A tyrosine on one of the target's helices stood out at this site, offering both a ring to pack against and a hydrogen-bond partner. The target was a bacterial HicA family toxin from a type II toxin-antitoxin system, and the binder was a 90-residue minibinder. All structures and binding outcomes here were predicted by computation, and none came from an experiment.

Target sequence: MSVDKKFLKKLLSGLVDRNLRFEDLRKLLRDFGFQERIKGSHHIFFKSGIEEIINLQPLENGKAKPYQVKQVRNLILKYKLHKGVADV

Starting binder: NGGEEAAEAAAKEAAEMIGDAVVTIEAYLGDPAFGTPKQKQRRVKPNLMIMMKLNPKLARKKIAKLRIKYAKDKNFRKANKAFVKELVSQ

Modelled complex:
């Protein structure tokens, strides 16, 4: 498992959504096996077995958009992707 | 009126989310990396539902533009029949 457990815990807490870096969120999705397609400034993530497509776009300060952080959190919880990490 | 600032922030976020959903929907169009036509149809539905929940008037305007753009493309309609049907059913 190459997933950053510290970052994942911060993401799942819901307490720091305004202060998460776009690149950390991008890496998290890639570590969960999402494929990425770049369209302009939009990073489109998708994975077999997951119905949703995630659109991430960085803010000028390099942070992730809070609503997109929330969408990623909800997707992780819906598909229980975090349990693969906790299955240490 | 403190409620006005909160309402403006919510409206701005909703408009941003709808705009991003349109980009996401357009990424399905003809890009094999996003799966089969059946998978694309399933993936479009959540984005359409989000848009309609957030601002039905703005969502219908954006959907109408998508309908016009992709209804005029015969090759796209042939390759994406189920997707076009789902889009016009909203």

The binder's first helix set Glu16, Met17 and Asp20 against the target's Lys65, Tyr67 and Gln68, and continued over its strands at His42, Ile53 and Asn55. The following loop brought Asp31 to target Arg37 and laid Phe34 on a largely hydrophobic patch. From the second helix, Arg42 and Arg43 reached the target loop running from Lys47 to Ile53. This design was the first reference, meaning the best so far, on which each new mutation was made.

## Round 1: D20F

D20F was a large loss for predicted binding. In the binder's first helix, Asp20 had hydrogen-bonded to the target's Asn55, Tyr67 and Gln68 and formed a salt bridge with its Lys65. With phenylalanine, no reliable bound arrangement emerged. The ring cannot replace a carboxylate's polar bonds and was probably too bulky as well.

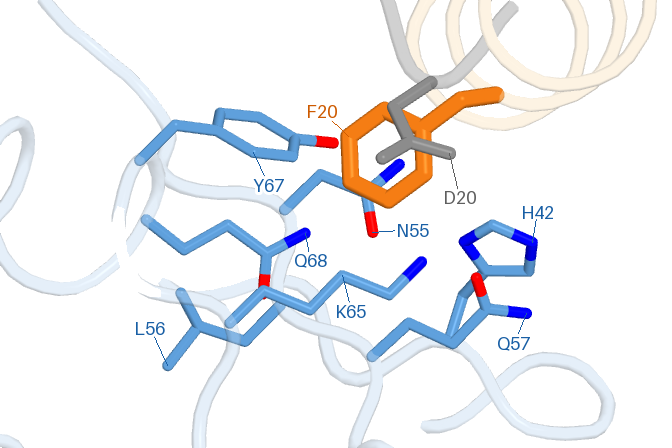
D20F, with the old side chain gray, the new one orange, and target residues including Asn55, Lys65, Tyr67 and Gln68 blue. Here and below, any dashes link polar atoms that lie close in one sampled model; the description keeps to bonds found in a majority of the models.

## Round 2: A21S

The A21S form of the binder was predicted to grip the target far less tightly. Ala21, in the first helix, had made no lasting contact with the target, so lost contacts do not explain why the variant could not be placed with confidence. Serine may have unsettled the helix or its packing within the binder.

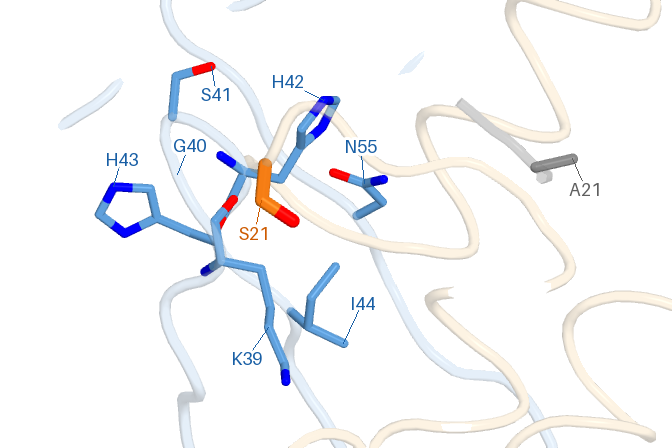
A21S laid onto the earlier pose, with target Lys39, His42, Ile44 and Asn55.

## Round 3: P46R

Owing to P46R, the modelled complex strengthened. Pro46, in the binder's second helix, had no steady partner on the target, whereas arginine formed salt bridges with target Glu51 and Glu52 and lay against the latter. A long, positive side chain suits this acidic loop, and removing a proline may also have steadied the helix. The variant became the reference.

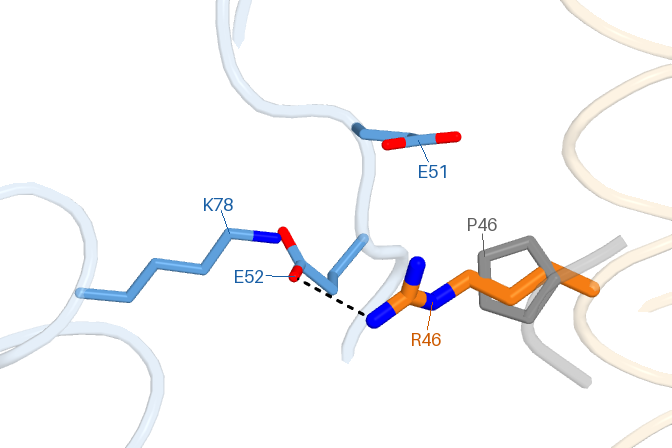
P46R with target Glu51, Glu52 and Lys78.

## Round 4: E13R

Predicted binding strength for the E13R variant seemed far lower than for the reference. Glu13, in the binder's first helix, had rested against target Tyr67, and with arginine the binder had no dependable position. A positive charge may have been unwelcome on a stretch of target that already carries Lys65.

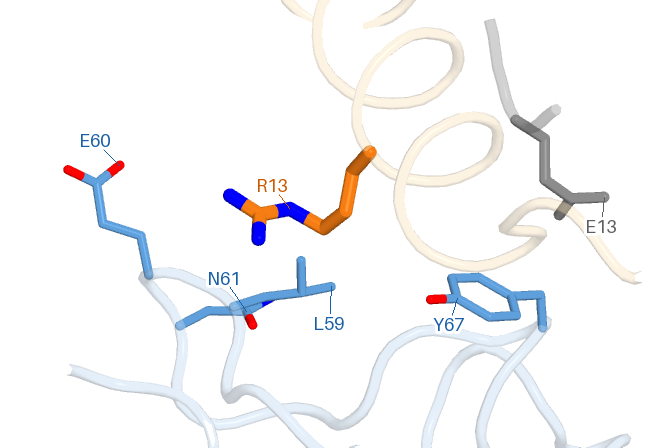
E13R laid onto the earlier pose, with target Leu59, Glu60, Asn61 and Tyr67.

## Round 5: A33W

The sequence containing A33W was predicted to bind the target much more loosely. Ala33, in the binder's loop, had sat against Phe46 on a target strand. Tryptophan offered more hydrophobic surface but gave no convincing complex, which suggests that there was too little room for an indole.

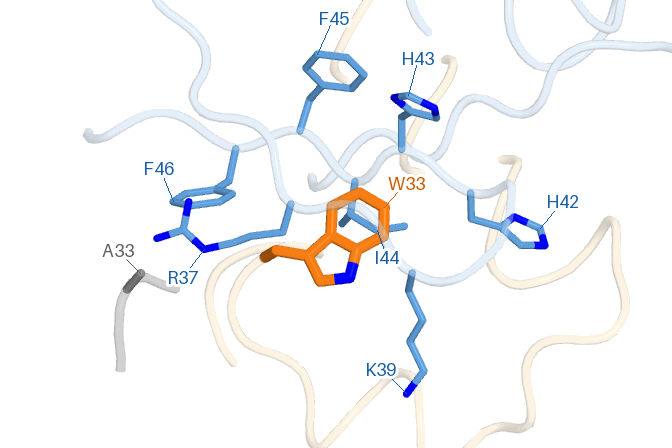
A33W laid onto the earlier pose, with target Arg37, Ile44 and Phe46.

## Round 6: T24D

The modelled complex between the target and the T24D variant held far less tightly than the reference. Thr24, in the binder's first helix, had done two jobs, packing against target Ile53 and hydrogen-bonding to target Asn55. The aspartate variant found no well-defined placement. It presumably lost the nonpolar contact and paid for putting a charge beside an isoleucine.

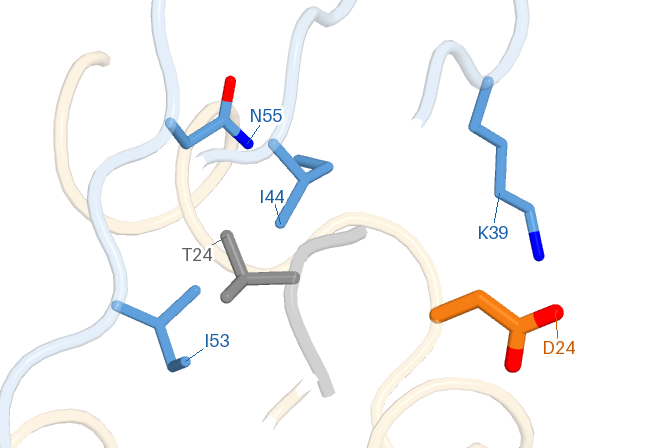
T24D laid onto the earlier pose, with target Lys39, Ile44, Ile53 and Asn55.

## Round 7: A33E

A33E was a loss for computed binding. Glutamate in the binder's loop kept alanine's contact with target Phe46 and even added a salt bridge to target Arg37. The new ion pair may not have repaid the cost of stripping water from a carboxylate next to an aromatic ring.

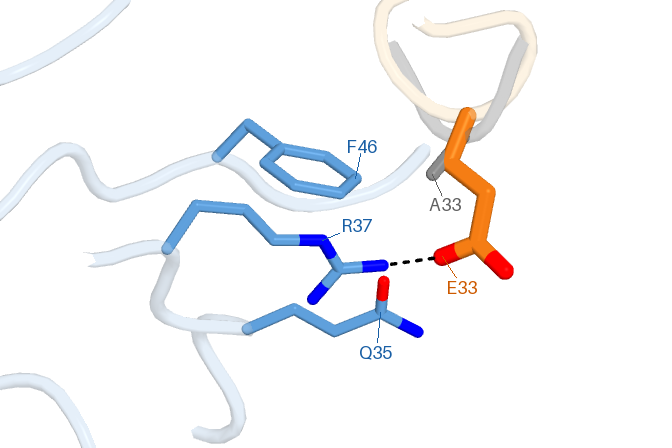
A33E with target Gln35, Arg37 and Phe46.

## Round 8: F34R

The F34R form was expected to grip the target far more weakly. The binder's Phe34 had reached from the loop to cover target Arg37, Ile44, Phe46 and Ile53, and the arginine variant could not be seated reliably. A charged group was probably a poor match for three hydrophobic side chains and another arginine.

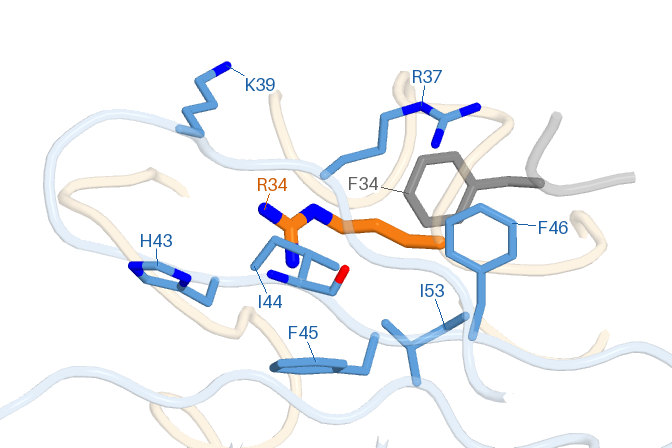
F34R laid onto the earlier pose, with target Arg37, Ile44, Phe46 and Ile53.

## Round 9: A27I

With A27I, the predicted complex weakened. Ala27, in the binder's first helix, had touched target Lys39, and isoleucine kept that contact while also reaching target Ile44. The added packing does not itself explain a loss, but the branched side chain may have crowded a spot where the helix lay close to the target's strands.

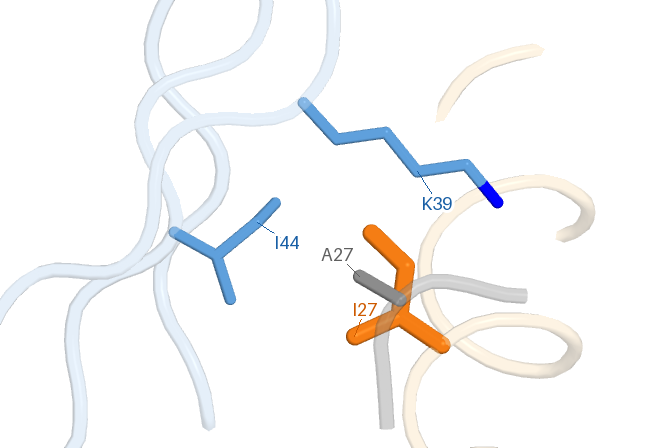
A27I with target Lys39 and Ile44.

## Round 10: D20L

Computed binding strength for the D20L variant appeared lower than for the reference. Leucine retained the backbone hydrogen bond to target Asn55 and lay against the target's Asn55, Gln57 and Tyr67, but gave up aspartate's polar links to Lys65, Tyr67 and Gln68. Taken with D20F, this suggested that hydrophobic contact could not substitute for that polar network.

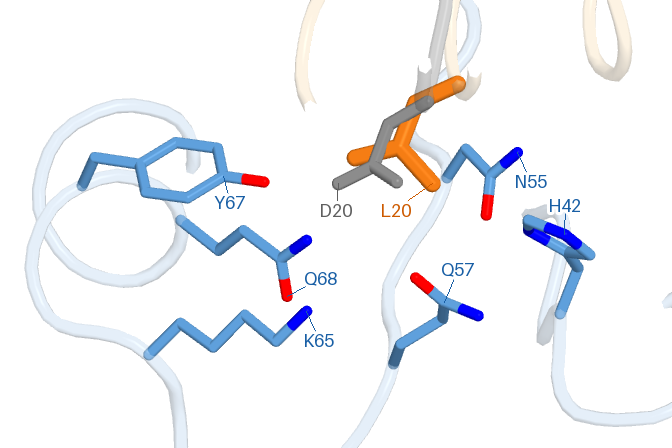
D20L with target Asn55, Gln57, Lys65, Tyr67 and Gln68.

## Round 11: A33S

The sequence containing A33S bound the target far more loosely in the prediction. Serine traded alanine's packing against target Phe46 for a hydrogen bond to target Arg37, and the binder's Arg46 lost its salt bridge with target Glu51. The small nonpolar contact was apparently worth more to the binder's loop than the polar one.

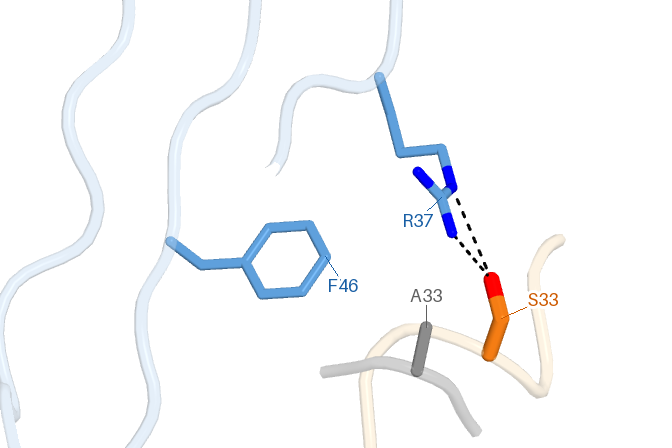
A33S with target Arg37 and Phe46.

## Round 12: A33G

The complex between the target and the A33G variant was predicted to be much looser than the reference. Without its methyl group, this binder residue lost target Phe46 and only grazed target Arg37. Glycine may also have made the loop more flexible. Of the replacements tried here, glutamate alone had kept the Phe46 contact and had cost least, consistent with that contact mattering.

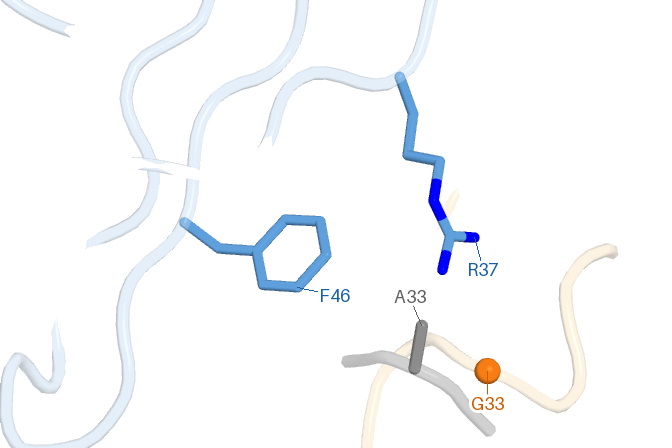
A33G with target Arg37 and Phe46.

## Round 13: I68K

I68K was a gain for predicted binding. Neither isoleucine nor lysine at this position in the binder's third helix made sustained contact with the target. Elsewhere, the binder's Asp20 gained packing against target Asn55 and lost its salt bridge to target Lys65. These changes do not clearly account for the gain, which was presumably indirect. I68K joined P46R in the reference.

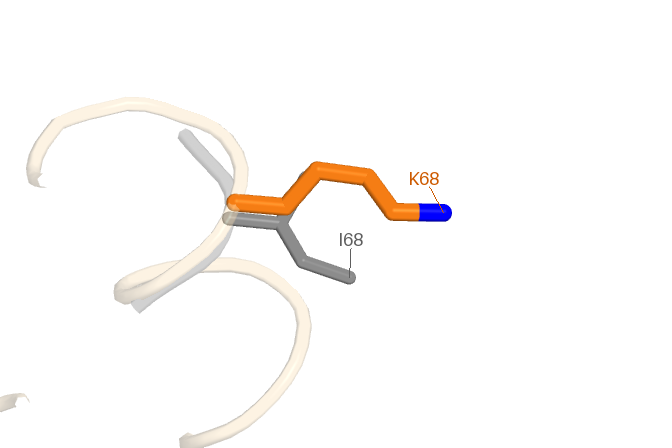
I68K, with no target residue near enough to be drawn.

## Round 14: G30E

The G30E form was predicted to grip the target about as tightly as the reference. Gly30, at the end of the binder's first helix, had no regular partner, while glutamate paired with target Lys39. The binder's Val23 also met that lysine, and its Arg43 gained a salt bridge to target Glu51.

Against this, the binder's Asp20 and Phe34 lost packing against target Asn55 and Arg37, respectively, and its Arg43 lost a hydrogen bond to the backbone of target Ile50. The changes seemed to cancel, and the mutation was not kept.

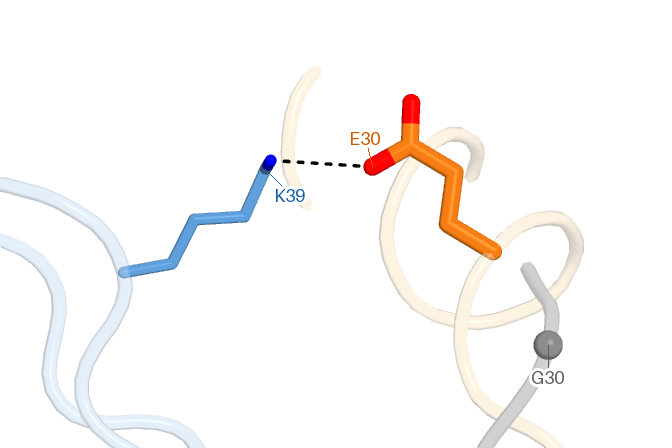
G30E with target Lys39.

## Round 15: Y28V

Owing to Y28V, the modelled complex strengthened greatly. Tyr28, in the binder's first helix, had leaned on target Ile53, which valine scarcely brushed. Meanwhile the binder's Arg42 gained packing against target Glu51, and its Arg43 gained a hydrogen bond to the backbone of target Lys47. Removing the large ring may have let the second helix settle against the target's loop. Y28V was carried into the reference.

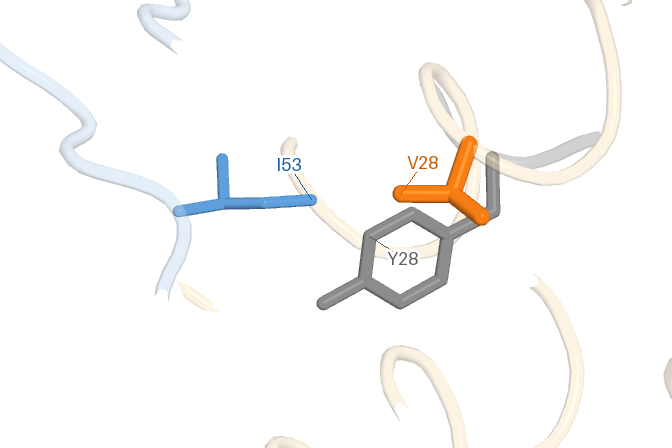
Y28V with target Ile53.

## Round 16: F34Y

Predicted binding strength for the F34Y variant seemed far lower than for the reference. Tyrosine in the binder's loop still covered target Ile44, Phe46 and Ile53, but no longer Arg37. The binder shifted on the target, and its Arg43 lost the hydrogen bond to the backbone of target Lys47. As with arginine, the patch appeared to accommodate a polar tip poorly, even a single hydroxyl.

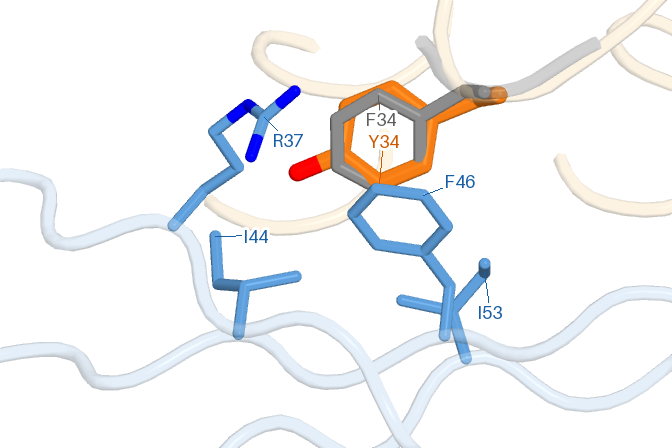
F34Y with target Arg37, Ile44, Phe46 and Ile53.

## The final design and what the target favored

The best design carried P46R/I68K/Y28V. It was predicted to bind far better than the start, with a confidently modelled interface.

Final binder: NGGEEAAEAAAKEAAEMIGDAVVTIEAVLGDPAFGTPKQKQRRVKRNLMIMMKLNPKLARKKIAKLRKKYAKDKNFRKANKAFVKELVSQ

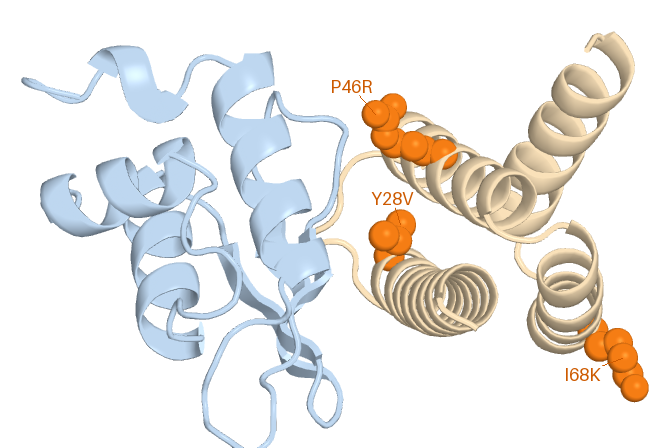
The whole final complex, with the target pale blue, the binder pale orange, and the side chains changed by P46R/I68K/Y28V as orange spheres.

The predictions favored a polar anchor in the binder's first helix, with Asp20 hydrogen-bonded to target Asn55, Tyr67 and Gln68. Beside it, the binder's Glu13, Glu16 and Met17 gathered around that tyrosine, and Glu16 paired with target Lys65.

Across the target's strands, they favored a close nonpolar fit. This meant phenylalanine at binder position 34, alanines at 27 and 33 against target Ile44 and Phe46, and threonine at 24 spanning target Ile53 and Asn55. Valine was preferred to tyrosine at binder position 28. The target's acidic loop suited arginines, with binder Arg42 and Arg46 pairing with target Glu51 and Glu52 and binder Arg43 holding the loop's backbone, although Arg46 also lay near the like charge of target Lys78.

On the binder, the predictions disfavored hydrophobic residues at 20, arginine at 13, serine at 21, aspartate at 24, extra bulk at 27, a polar tip at 34 and every replacement tried at 33. They rewarded a new salt bridge or added packing less reliably than a close fit that left the existing contacts well seated.